The target was a helix-turn-helix DNA binding protein: MKLESAATLRAIMEQRKMSMSRLGRYAGCSKSFISALCVGRKTTCTPQLAERIAEALEVPLSLLFVPHESAVSGRNTQKVGAA

The starting nanobody, numbered sequentially along the chain, was: QVQLVETGGGLVQPGGSLRLSCTASGFTSSIAGMRWVRQAPGKGLEWLSGILISEGFTTYADSVKGRFTISRDNAKNTLYLQMNSLQPDDTAVYFCAAWVAYYDSSGNYRLIPYYWGQGTQVTVSS

Computed backbone of the complex, before any changes:
């Protein structure tokens, strides 16, 4: 799953008063990983992590993440048929 | 042996209420959180609600917000889902799931994969 916008993630967290620590505990990742998503240092995560982030923030998964069609092509190799 | 057992399903009329229970047993580590999901006939899984056990944080899908309430009795190791204002579209098998969290040898927070119950049927029909 690819995060569409770090700014959207930050805005929803602010609106929900969701701390990075609490979100990490619900999603199953470190506070530092949440911070990396929020500042754009990291833009991808597992589908399970993306799902749990959306659950915690009470928004549809598609509001925050798109299917990484390149989840097949998100490795170090380009998948010609993935698009 | 780890088990989650859902109970409390049944037949109810539209507008009615049910309370589902999920009793956890056999966990060697403390459960960090739990969630409810459902699967309508011929459809995929739909997440409904979740809870962090230690801090009481709860979250809901928009489709059930205001009608369903998640809660937990820590002494009984039992998760509840109170369902009000039930409609035919709520007809599904309802599952609970749990996760355990730990810090790995590098200090990173990790989840053990979801443990799932076998489900309980809820049918809303006039």
């Amino acid at each position: 799953m690819k995060l569409e916008s770090a700014a959207t993630l930050r805005a929803i967290m602010e609106q929900r008063k969701m701390s990075m620590s609490r979100l990490g505990r619900y999603a199953g990742c470190s506070k530092s990983f949440i911070s990396a998503l929020c500042v754009g240092r990291k833009t991808t995560c597992t589908p399970q992590l993306a799902e749990r982030i959306a659950e915690a923030l009470e928004v549809p998964l598609s509001l925050l993440f798109v299917p990484h069609e390149s989840a097949v092509s998100g490795r170090n190799t380009q998948k010609v048929g993935a698009a | 042996q780890v088990q989650l057992v859902e109970t409390g399903g049944g037949l109810v009329q539209p507008g009615g209420s049910l309370r589902l229970s999920c009793t956890a047993s056999g966990f060697t580590s403390s459960i960090a959180g739990m969630r409810w999901v459902r699967q309508a006939p011929g459809k995929g899984l739909e997440w409904l609600s979740g809870i962090l056990i230690s801090e009481g944080f709860t979250t809901y899908a928009d489709s059930v917000k205001g009608r369903f309430t998640i809660s937990r009795d820590n002494a009984k190791n039992t998760l509840y889902l109170q369902m009000n204002s039930l409609q035919p579209d709520d007809t599904a098998v309802y599952f609970c799931a749990a996760w355990v969290a730990y810090y790995d040898s590098s200090g990173n927070y990790r989840l053990i994969p979801y443990y799932w119950g076998q489900g309980t049927q809820v049918t809303v029909s006039s």

All structures and outcomes below were computed, and none was measured.

The first candidate, T59Q, altered a CDR2 threonine that lay against target Y26, E55, A56 and E58, hydrogen bonding to E58 and the E55 backbone. Predicted affinity was reduced. Q59 touched only A56 and E58, with neither hydrogen bond, and binder F57 lost contact with target Y26 and A56. The longer side chain probably fitted poorly and disturbed its neighbor.

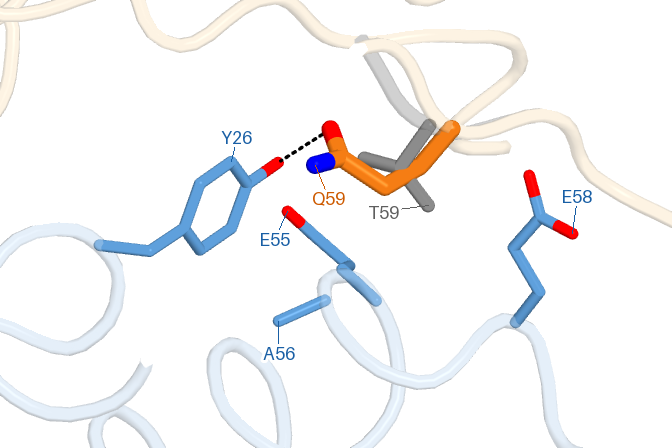
T59Q beside target Y26, E55, A56 and E58, with the old side chain gray, the new one orange and target residues blue. In every panel, a dashed line is a polar contact in that particular model; some don't hold up in repeat predictions, and the text doesn't count them.

R35N replaced a CDR1 arginine that formed a salt bridge with target E55 while lying near the like-charged target R52. Against the incumbent, still the starting design, it likely lost heavily on binding. The complex could not be modelled reliably, suggesting that the salt bridge outweighed any repulsion.

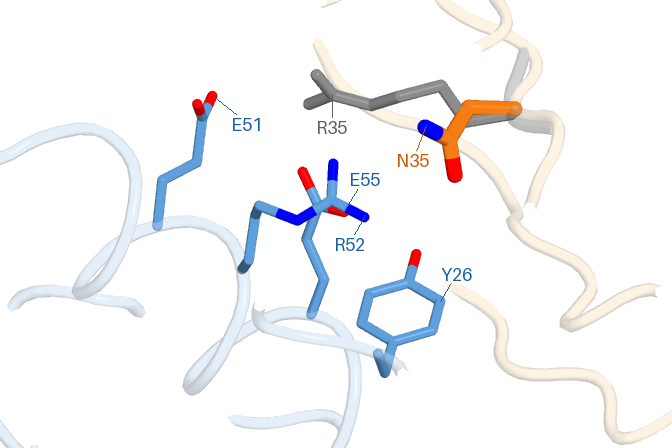
R35N near target Y26, E51, R52 and E55.

E55Y changed the binder's own E55, in CDR2, which formed salt bridges with target R22 and R25. The substitution was predicted to hinder binding severely. No dependable binding geometry emerged, plausibly because a neutral ring could not balance the arginines' charge.

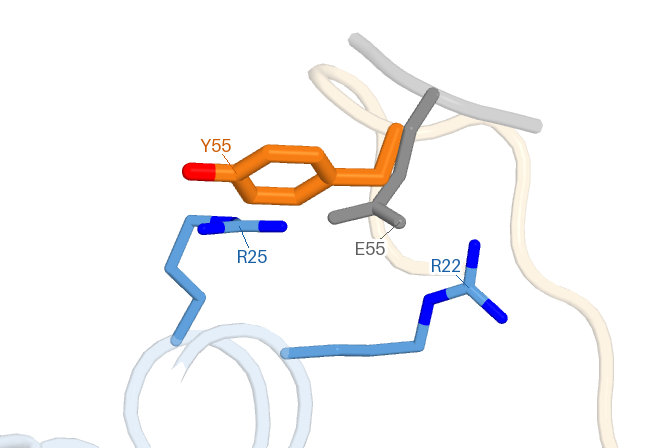
Binder E55Y with target R22 and R25.

T59Y put an aromatic ring in place of the threonine bonded to target E55 and E58. The modelled interaction lost much of the incumbent's strength. The binder's placement became uncertain, and tyrosine was probably too large for the space.

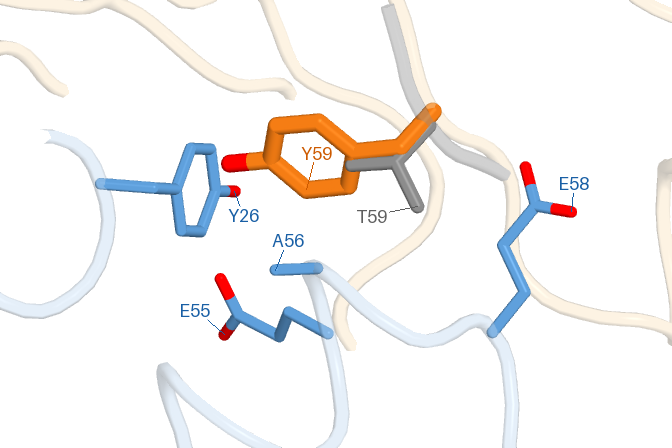
T59Y beside target Y26, E55, A56 and E58.

Y114Q replaced a CDR3 tyrosine that rested against target R52 and hydrogen bonded to it. With it in place, the binder was expected to bind better, and this candidate became the incumbent. Q114 only grazed R52, so the contacts did not explain the gain.

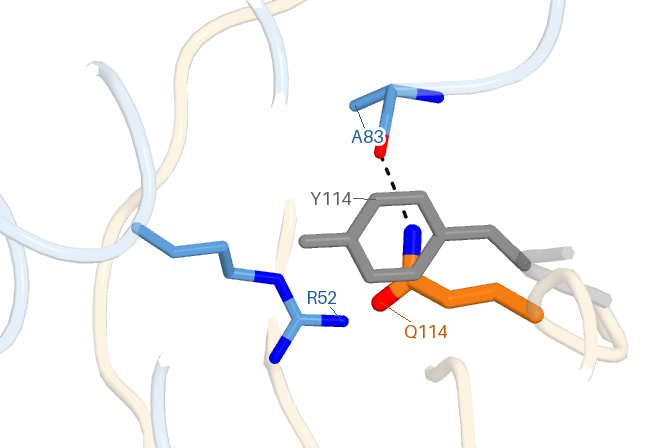
Y114Q with target R52 and A83.

On the Y114Q background, W99D exchanged a CDR3 tryptophan that pressed against target Y26 and R52. Predicted affinity was sharply reduced. No credible complex formed in the model. Although aspartate could in principle pair with R52, its charge apparently did not make up for the broad ring surface.

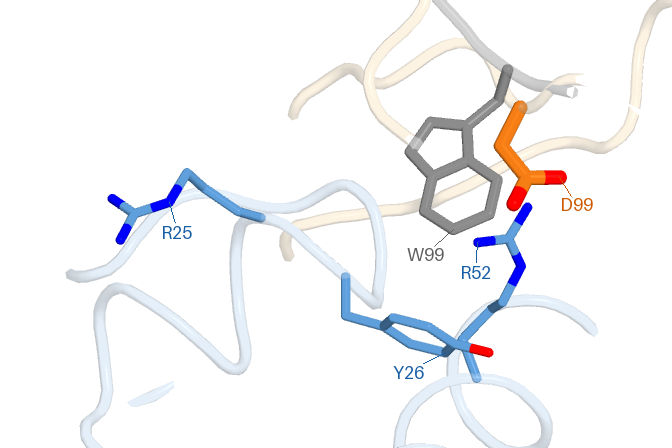
W99D near target R25, Y26 and R52.

T59S removed a methyl group from the threonine that met target Y26, E55, A56 and E58. It likely tied with the incumbent on predicted binding and was not kept. S59 retained the hydrogen bond to the target E55 backbone and the contact with E58, suggesting that a small hydroxyl side chain sufficed.

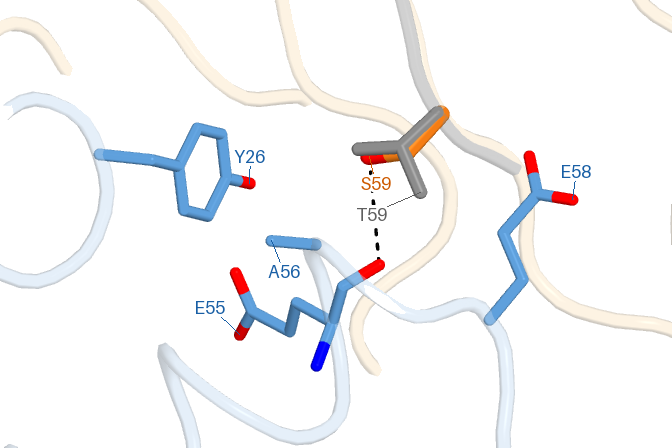
T59S beside target Y26, E55, A56 and E58.

F57V shortened a CDR2 residue whose ring spanned target M18, R22, Y26 and A56. In the model, it greatly hindered binding. The candidate had no well-defined position on the target, probably because valine, though hydrophobic, could not cover that patch.

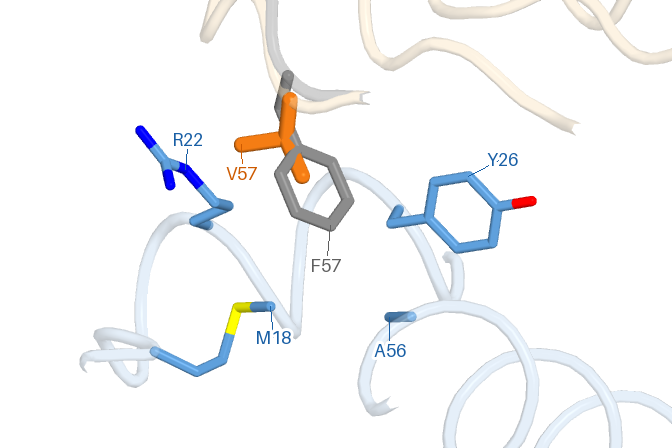
F57V among target M18, R22, Y26 and A56.

G50M added a side chain to a CDR2 glycine that just brushed target Y26. The computed interaction was far weaker than the incumbent's. No reliable arrangement was found, and the likely cause was too little room for methionine between the proteins.

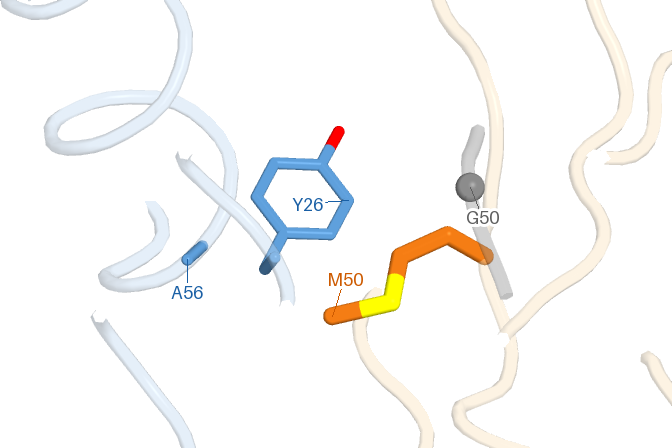
G50M near target Y26 and A56.

T59D placed a carboxylate where threonine had hydrogen bonded to target E58 and the target E55 backbone. The binder was then expected to bind far worse. Its contacts could not be assigned with confidence. Since aspartate is close to threonine in size, repulsion from the glutamates and loss of the hydroxyl donor were plausible causes.

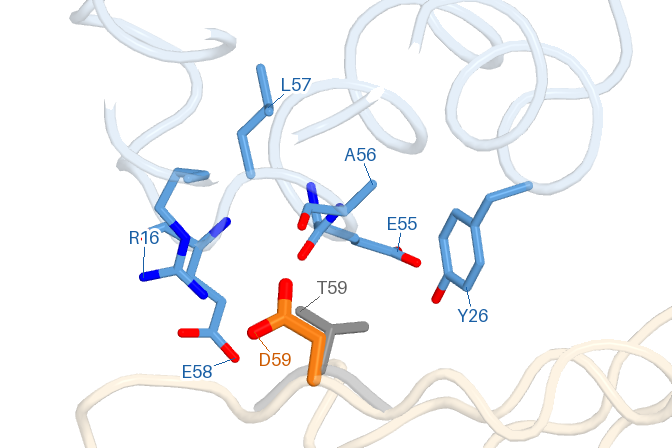
T59D with target R16, Y26, E55, A56, L57 and E58.

L52F enlarged a CDR2 leucine that nestled against target R25 and Y26. Predicted affinity fell steeply. The model gave no trustworthy complex, perhaps because the rigid ring could not fit where leucine had.

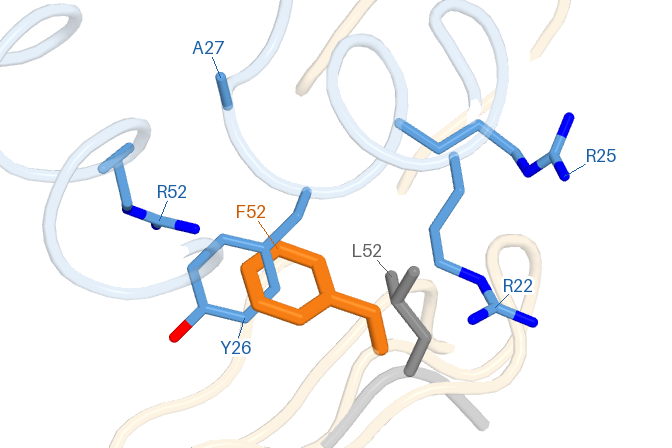
L52F near target R22, R25, Y26, A27 and R52.

T59Y was tried again, now alongside Y114Q, replacing the threonine next to target Y26, E55, A56 and E58. It was predicted to lose to the incumbent by a wide margin. The binding geometry was again unresolved, consistent with a size limit at this position.

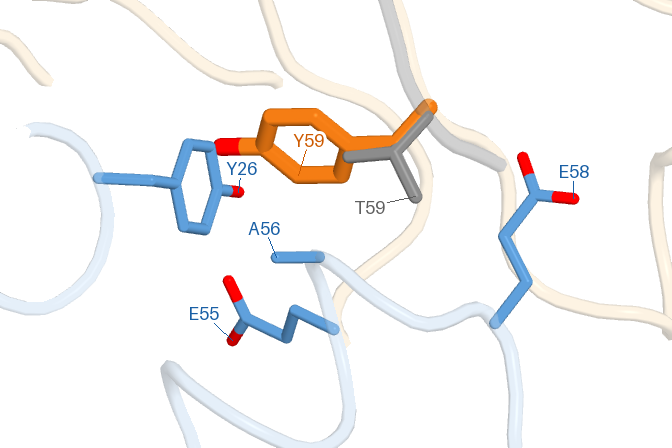
T59Y among target Y26, E55, A56 and E58.

Y109P replaced a CDR3 tyrosine that covered target G24, R25, G28 and C29 and hydrogen bonded to the R25 backbone. It was binding-neutral in the prediction and was not carried forward. P109 made only glancing contact with C29, but binder W99 gained a hydrogen bond to the target R25 backbone, which may have compensated.

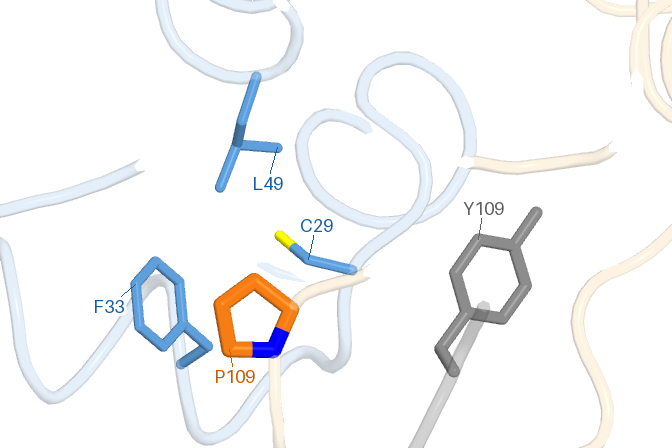
Y109P with target C29, F33 and L49.

L111F changed a CDR3 leucine that sat against G28 in a target loop. The modelled interaction roughly kept the strength of the incumbent, which stayed in place. F111 touched G28 and also reached target R52, against which binder R35 now packed. The ring seemed to be accommodated, though the added contacts brought no clear benefit.

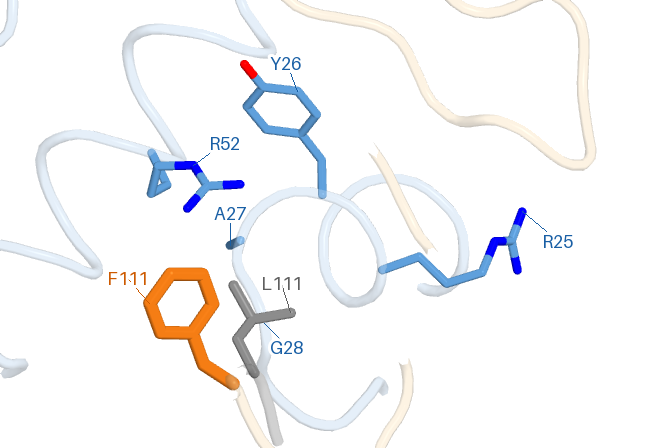
L111F near target R25, Y26, A27, G28 and R52.

G33Y introduced a ring at a CDR1 glycine that had no consistent contact with the target. With this substitution the binder was expected to bind better, and Y114Q+G33Y became the incumbent. Y33 packed against target Y26 and R52 and hydrogen bonded to both, as well as to target E55. Binder T59 gained a hydrogen bond to target Y26 but parted from target E55, and binder F57 lost target A56. Filling unused space with a ring and a hydroxyl probably outweighed those losses.

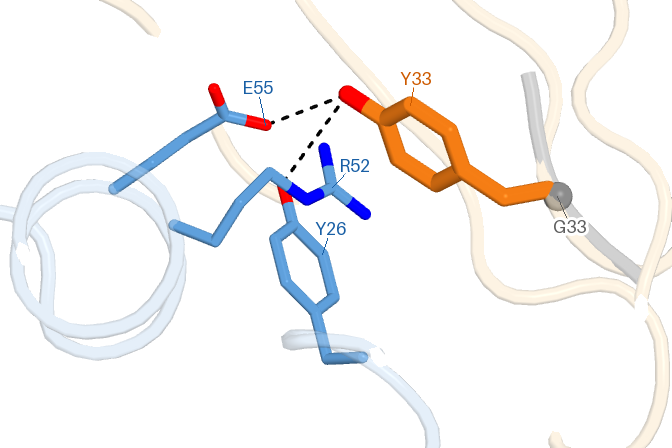
G33Y beside target Y26, R52 and E55.

L111F was then repeated with binder Y33 present, again replacing the leucine on target G28. Predicted affinity was greatly reduced, and the binder could not be placed reliably. Y33 and F111 had each contacted target R52 in separate candidates, so together the rings may have competed for the same space.

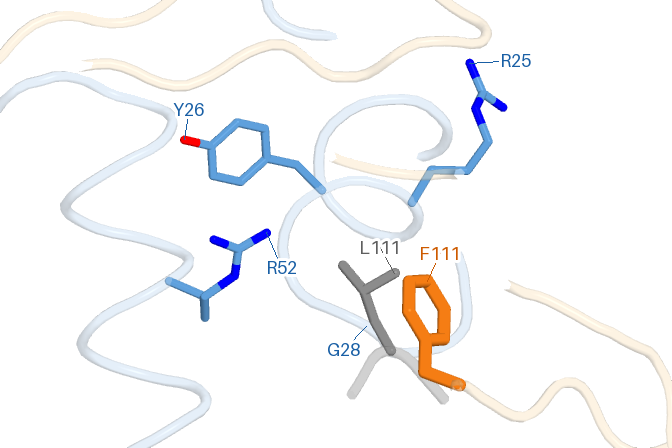
L111F with target R25, Y26, G28 and R52.

E55D shortened the binder glutamate that leaned on target R22 and formed salt bridges with R22 and R25. It won on predicted binding and became the incumbent. D55 kept both salt bridges without the packing on R22, and binder F57 regained target A56. The shorter acid may have preserved the charge pairing while letting CDR2 sit more favorably.

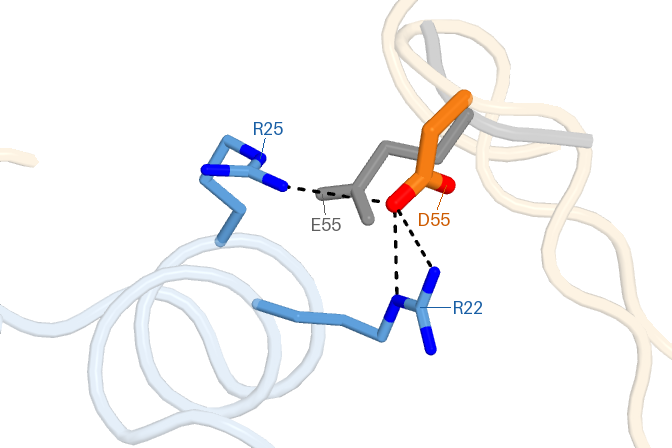
Binder E55D beside target R22 and R25.

The best design overall was G33Y+E55D+Y114Q, which had a confidently modelled interface and was predicted to bind far better than the start: QVQLVETGGGLVQPGGSLRLSCTASGFTSSIAYMRWVRQAPGKGLEWLSGILISDGFTTYADSVKGRFTISRDNAKNTLYLQMNSLQPDDTAVYFCAAWVAYYDSSGNYRLIPQYWGQGTQVTVSS

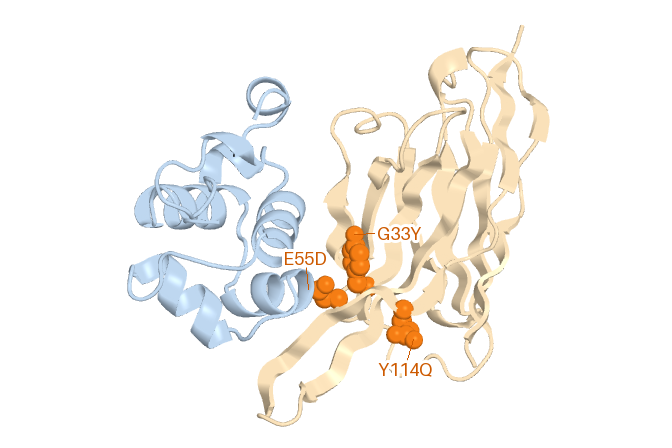
The final complex, with the target pale blue, the binder pale orange and the side chains changed by G33Y+E55D+Y114Q as orange spheres.

The predictions favored a binder that surrounded target Y26 with well-fitted side chains and matched the charges on either side. In CDR2, that meant leucine at 52, phenylalanine at 57, a small hydroxyl residue at 59 and an acid at 55, preferably aspartate, facing target R22 and R25. In CDR1, it meant tyrosine at 33 to reach target Y26, R52 and E55, and arginine at 35 to pair with target E55. In CDR3, tryptophan was favored at 99 against target R52, and glutamine over tyrosine at 114, while position 109 accepted tyrosine or proline. Framework residues W47, Y60 and K65 contacted target E55 or E58 but were not varied.

The predictions disfavored added bulk at binder positions 50, 52 and 59, an acid at 59, loss of charge at 35 or 55, and small replacements for the rings at 57 and 99. With tyrosine at 33, they favored keeping leucine at 111 and avoiding phenylalanine there.